The target was endoribonuclease L-PSP from Pseudomonadota.

Target sequence: MTIDRHPDGLIGKCSAAVHGGLAYIVANAPEPGEGILDQTSGCLAELDRLLRSVGSDRTRVLQVTVYLSDIADKPRMDSIWMPWIGAEENWPQRACVGADLDPGYLIEIVATAVVGSD

Starting binder sequence: MTEEEEYEEEKEFFRSIMNYLVERLKELKEMKKKTKSKKKRKKIEQRMKWVREDIAYLLEKYGKKFPEYGNYKYLKLLN

Computed backbone of the complex, before any changes:
Amino acid sequence: MTIDRHPDGLIGKCSAAVHGGLAYIVANAPEPGEGILDQTSGCLAELDRLLRSVGSDRTRVLQVTVYLSDIADKPRMDSIWMPWIGAEENWPQRACVGADLDPGYLIEIVATAVVGSD
Amino acid sequence: MTEEEEYEEEKEFFRSIMNYLVERLKELKEMKKKTKSKKKRKKIEQRMKWVREDIAYLLEKYGKKFPEYGNYKYLKLLN
């Protein structure tokens, strides 16, 4: 069994790893320093790109952990997330937690998604 | 996907975000009316202020790209 690893140009990690029909993905905001609405939008666009790169999409996400540098931002993050994720039949298991992130970053998303036929 | 299809998808996403925020504002107004605690009412008011600011920010940022949604300016009437 082979693990497919999708490099992101950073030492010691990759952006996505695929094995057994599952993709394990980390999406970061591309523009640190912007506000939570912009960083969430950018992070979800990056997640879309990574999902497509492994043959998946937002309707096939199983599990999500959202890390926020300030948990008080959760309602504002949700104002972008809810339209993005759309219909209830596509809602993943989700946790949203506060954590220290690298300077300027307000959000980071870790996701697991189905790749290919189930 | 064509450039026209991408534009329409972006426009629909912007509309969906704005509609979500408008509905959230209506919900907060109803919660405020039903809340007796002064401390809790003040927290609801702050969340409403945040939602109004986010609506205004998004209209300023994306209003030129999607001019048919300029009527969201009337959402200020939803204090």
């Amino acid at each position: 069994m082979t693990i497919d690893r999708h490099p992101d140009g950073l030492i010691g990690k990759c952006s996505a790893a695929v094995h057994g029909g599952l993709a394990y993905i980390v999406a970061n905001a591309p523009e640190p320093g912007e506000g939570i609405l912009d960083q969430t939008s950018g992070c979800l666009a990056e997640l879309d790109r990574l999902l497509r790169s492994v043959g998946s999409d937002r309707t096939r996400v199983l599990q999500v952990t959202v890390y926020l540098s300030d948990i008080a931002d959760k309602p504002r993050m949700d104002s972008i997330w809810m339209p993005w994720i759309g219909a209830e039949e596509n809602w993943p298991q989700r946790a949203c937690v506060g954590a220290d992130l690298d300077p300027g970053y307000l959000i980071e998303i870790v996701a697991t998604a189905v790749v290919g036929s189930d | 996907m064509t450039e026209e299809e991408e534009y329409e998808e972006e426009k629909e996403f912007f509309r969906s975000i704005m509609n979500y925020l408008v509905e959230r504002l209506k919900e907060l107004k109803e919660m405020k009316k039903k809340t007796k605690s002064k401390k809790k009412r003040k927290k609801i008011e702050q969340r409403m202020k945040w939602v109004r600011e986010d609506i205004a920010y998004l209209l300023e940022k994306y209003g030129k790209k999607f001019p048919e949604y300029g009527n969201y300016k009337y959402l200020k009437l939803l204090n």

All structures and outcomes below were computed, with nothing measured in the lab.

With F13L/Y20E/Y57I/K61S, predicted binding worsened sharply from the starting design, the first reference. On binder helix 1, F13 had rested against target I80, P83 and W84, and Y20 against D78, S79, M82 and P83. On helix 2, Y57 had hydrogen-bonded to target D38 and K61 had formed a salt bridge with it. The variant could not be placed reliably, and no single mutation could be blamed.

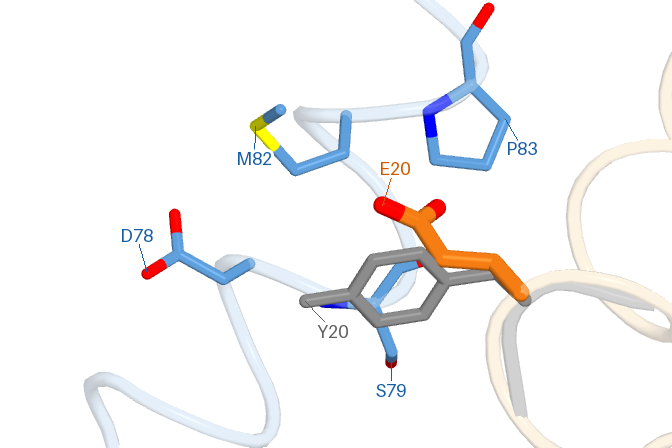
Y20E overlaid on the reference pose near target D78, S79, M82 and P83, with the old side chain gray, the new one orange and target residues blue. In every panel, a dashed line is a polar contact in that particular model; the text goes by what most predictions agree on, which may be fewer bonds.

F13Y gave a binder predicted to be looser than the reference. Phenylalanine had packed against target I80, P83 and W84, whereas tyrosine only grazed S41, L44, I80 and W84. The added hydroxyl probably suited this largely nonpolar patch poorly.

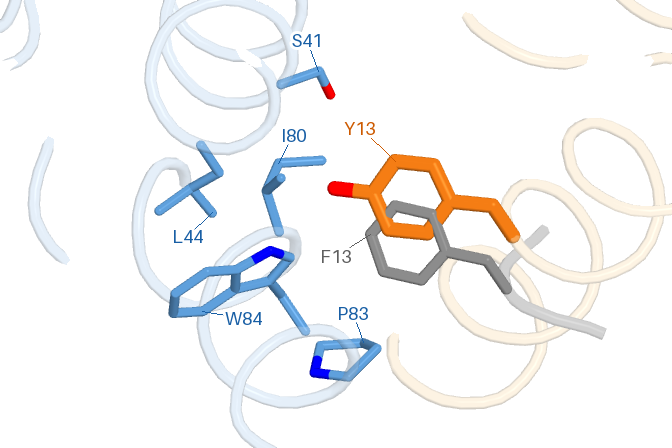
F13Y with target S41, L44, I80, P83 and W84.

The predicted outcome for Y20E alone was a large loss. The tyrosine had covered target D78, S79, M82 and P83, and with glutamate no dependable binding mode emerged. Losing the ring and putting a negative charge near D78 may both have hurt. This mutation was enough to reproduce the first variant's result.

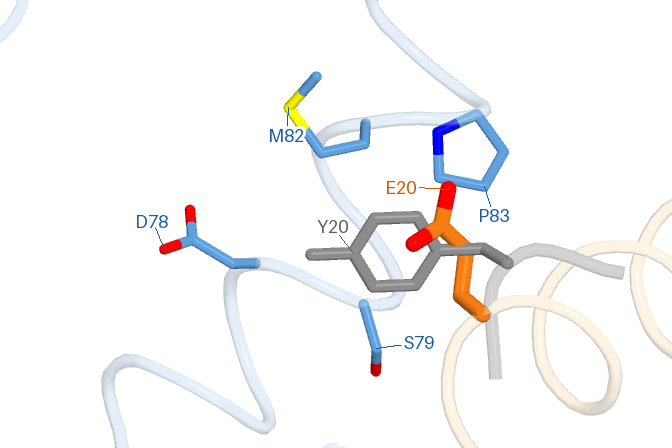
Y20E with target D78, S79, M82 and P83.

With F13K/L21F/Y57N/K61L, predicted binding worsened greatly, and the binder's position became uncertain. The mutations put a charge where F13 had met nonpolar target residues, enlarged L21 beside target S79, and replaced both binder partners of D38. Any of these could have contributed.

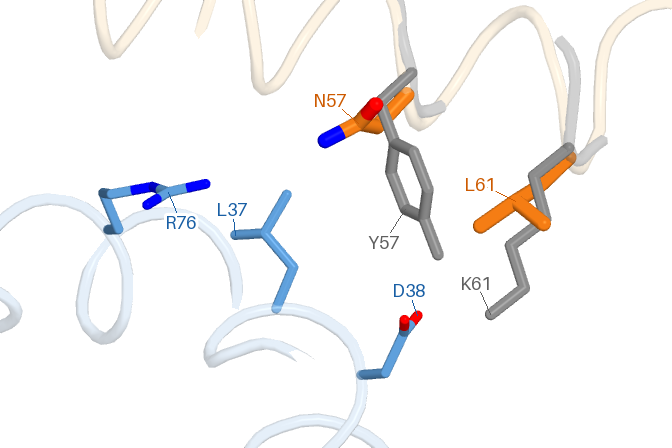
K61L and Y57N overlaid on the reference pose near target L37, D38 and R76.

D54N gave a binder predicted to be far looser than the reference. D54, on helix 2, had lain against target L37 and formed a salt bridge with R76, while the variant had no reliable pose. Asparagine is about the same size but neutral, which pointed to the charge as the important feature.

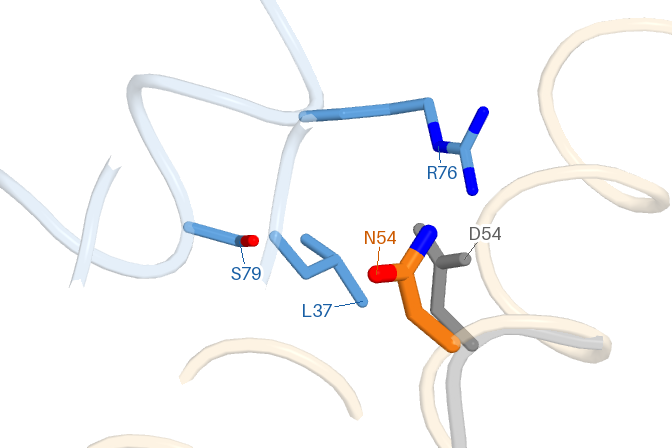
D54N overlaid on the reference pose near target L37, R76 and S79.

The predicted outcome for L58Y was a heavy loss. L58, on helix 2, had made a nonpolar contact with target L37, and no convincing complex was found with tyrosine. The larger ring and its hydroxyl may not have fitted there.

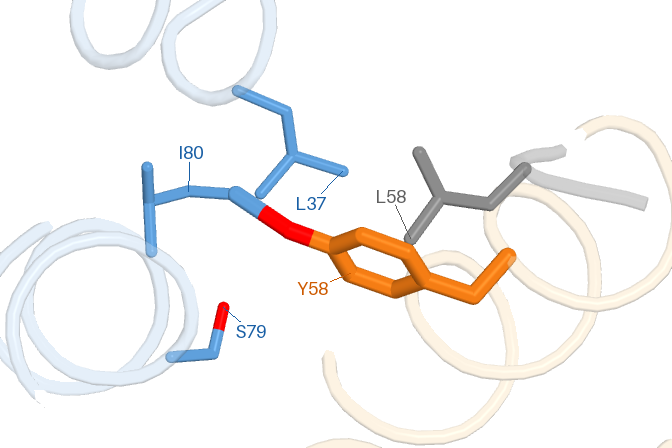
L58Y with target L37, S79 and I80.

With R15K/S16A/L21Y/T35A, predicted binding worsened steeply. Binder S16 had touched target P83 and L21 had touched S79, while R15 on helix 1 and T35 in a loop had no lasting target contacts. The variant's placement was too uncertain to show which mutations mattered.

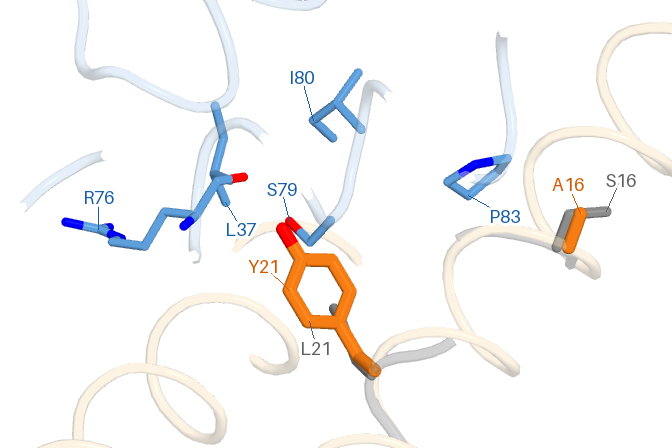
L21Y and S16A overlaid on the reference pose near target L37, R76, S79, I80 and P83.

W50Q gave a binder predicted to be tighter, and it became the reference. The tryptophan on helix 2 had made no steady target contact, but glutamine settled against target R76, the partner of binder D54. A slimmer, flexible, polar side chain plausibly fitted better beside this charged pair.

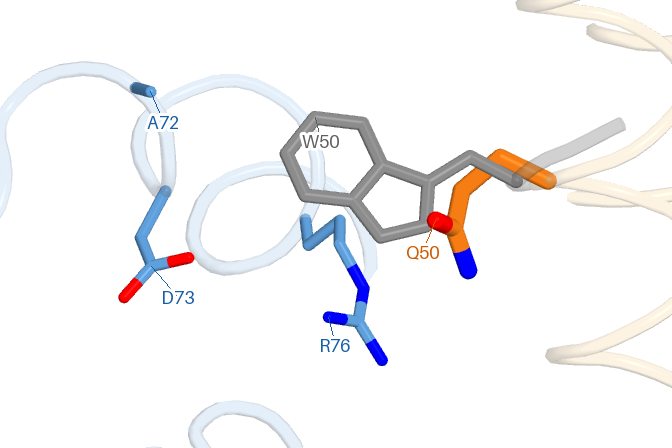
W50Q with target A72, D73 and R76.

The predicted outcome for D54Y, against the new reference, was a large loss. Aspartate's contact with target L37 and salt bridge to R76 gave way to a complex with no dependable arrangement. Both a small and a bulky neutral replacement had now fared badly, suggesting that R76 needed a negative partner.

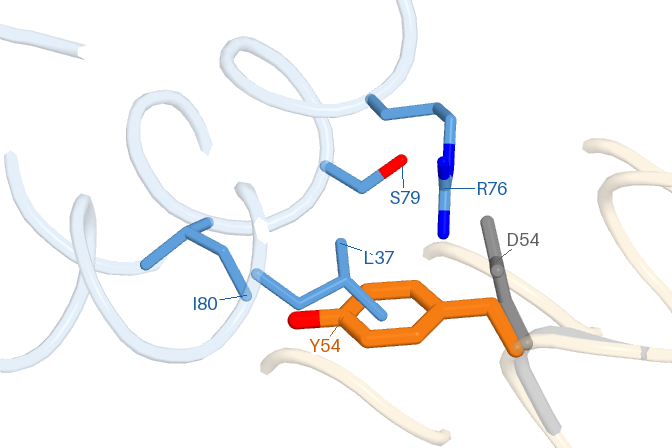
D54Y overlaid on the reference pose near target L37, R76, S79 and I80.

With K61L, predicted binding fell sharply. In this reference, K61 had formed salt bridges with both target E34, in a loop, and D38, in a helix. Leucine could pair with neither acid, which probably explained why the variant found no reliable pose.

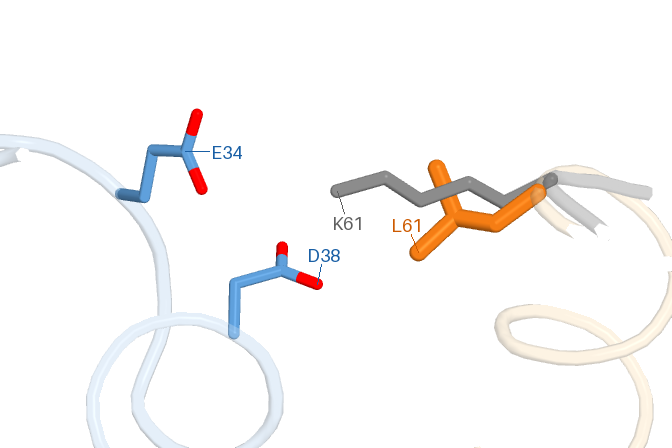
K61L overlaid on the reference pose near target E34 and D38.

R24E gave a binder predicted to be tighter, and it was carried forward as the reference. Neither arginine nor glutamate at this helix 1 position touched the target consistently, so the contacts did not explain the gain. The charge reversal might have acted through longer-range electrostatics or within the binder.

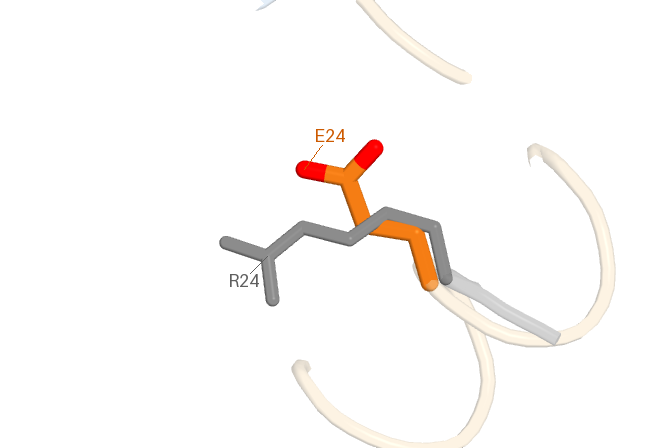
R24E, with no target residue close enough to draw.

The predicted outcome for L21Y/V22A/V51I/Y62K was a gain, and this variant became the reference. Y21 packed against target S79, as leucine had. Positions 22 and 51 had no steady target contact before or after, and Y62K gave up a faint touch on D38. Elsewhere, binder E24 and R47 gained hydrogen bonds to target S79, K61 regained a salt bridge to E34, and Y20 lost contact with D78. The new polar contacts may have driven the improvement, but no single mutation could be credited. L21Y had also appeared in an earlier, poorly performing combination, so its value on its own remained unknown.

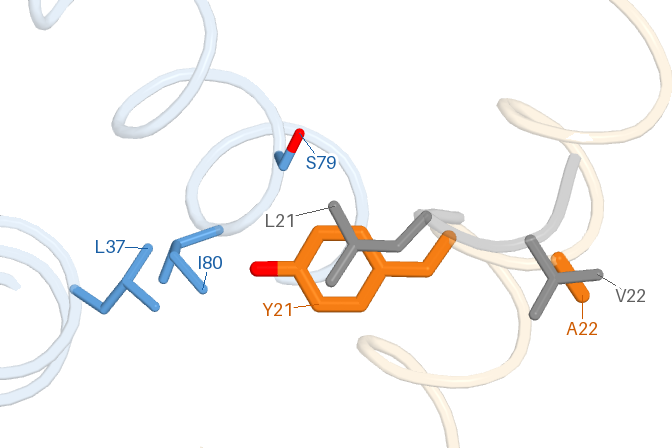
L21Y and V22A with target L37, S79 and I80.

With F13V/Y21F/K61N/K62P, predicted binding worsened greatly, and the binder could not be positioned with confidence. F13 had packed against target I80 and W84, Y21 had rested on S79, and K61 had paired with E34 and D38, while K62 had no regular partner. Shrinking F13, neutralizing K61 and putting proline into helix 2 were all plausible causes that this variant could not separate.

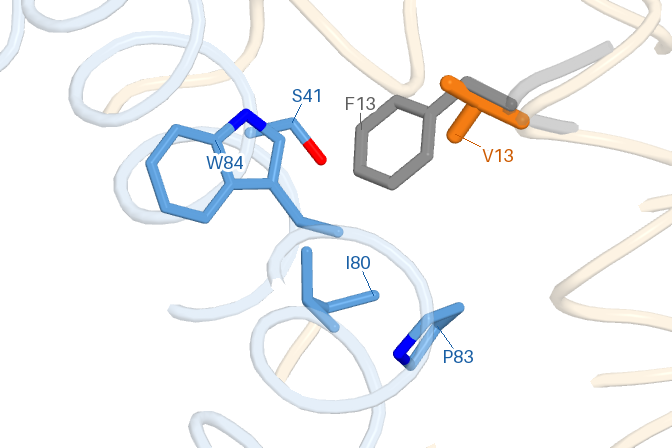
F13V overlaid on the reference pose near target S41, I80, P83 and W84.

E60K gave a binder predicted to be about as tight as the reference, and it was not kept. Although it lay next to K61 on helix 2, position 60 made no steady target contact with either side chain, which probably let it tolerate the charge reversal.

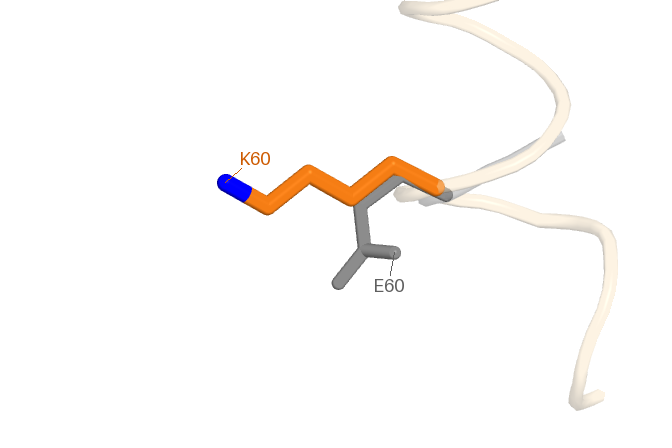
E60K, with no target residue close enough to draw.

The predicted outcome for E45K was a wash, and the reference stayed the same. This helix 2 position likewise had no persistent target partner as glutamate or lysine, so its charge seemed to matter little.

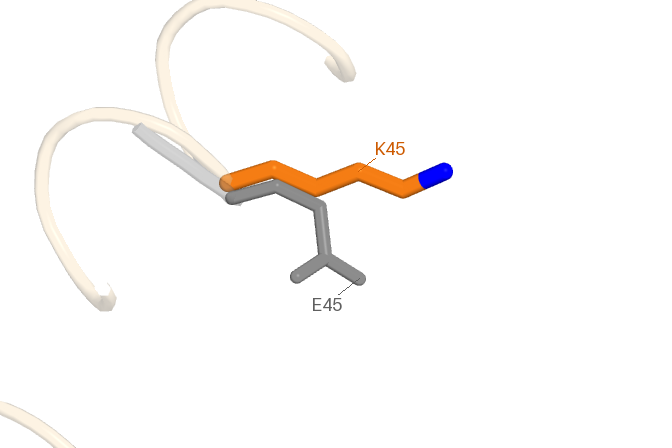
E45K, with no target residue close enough to draw.

With I17G, predicted binding worsened. I17, on helix 1, had packed against target I80 and P83, whereas glycine only brushed P83. Removing the side chain probably left a gap in the nonpolar contact, and glycine may also have loosened the helix.

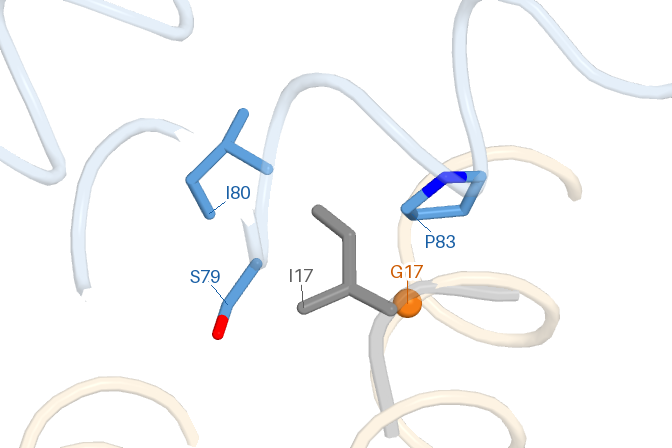
I17G with target S79, I80 and P83.

The best design overall carried L21Y/V22A/R24E/W50Q/V51I/Y62K. It was predicted to bind far better than the starting design, with a confidently modelled interface.

Final binder sequence: MTEEEEYEEEKEFFRSIMNYYAEELKELKEMKKKTKSKKKRKKIEQRMKQIREDIAYLLEKKGKKFPEYGNYKYLKLLN

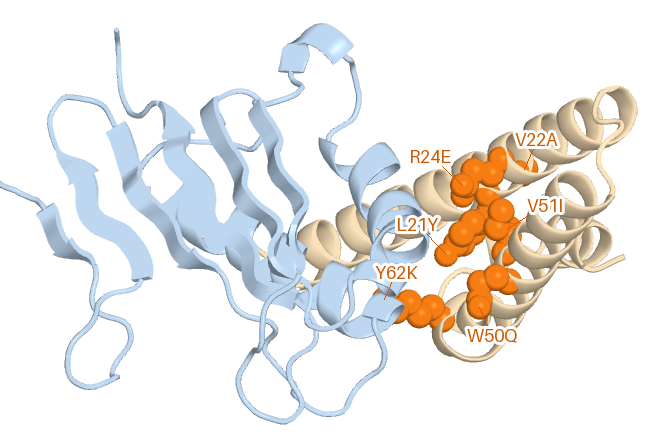
The final complex, with the target pale blue, the binder pale orange and side chains that differ from the start as orange spheres.

The predictions favored nonpolar packing from binder helix 1 combined with matched charges from helix 2. On helix 1, that meant phenylalanine at 13 against target I80 and W84, a substantial nonpolar side chain at 17 against I80 and P83, and tyrosine at 20 across S79, M82 and P83. On helix 2, it meant an acid at 54 for target R76, leucine at 58 for L37, and a positive side chain at 61 for E34 and D38. Glutamine was preferred to tryptophan at 50, beside R76, and glutamate to arginine at 24. In the final model, binder E24 and R47 hydrogen-bonded to target S79, Y21 packed against it, R47 also bonded to the P75 backbone, and Y57 bonded to D38, though positions 21, 47 and 57 were never changed alone.

The changes to avoid, by these predictions, were neutralizing D54 or K61, placing an acid at 20, putting tyrosine at 13 or 58, and stripping the side chain from 17. Positions 45 and 60 accepted either charge with little computed effect.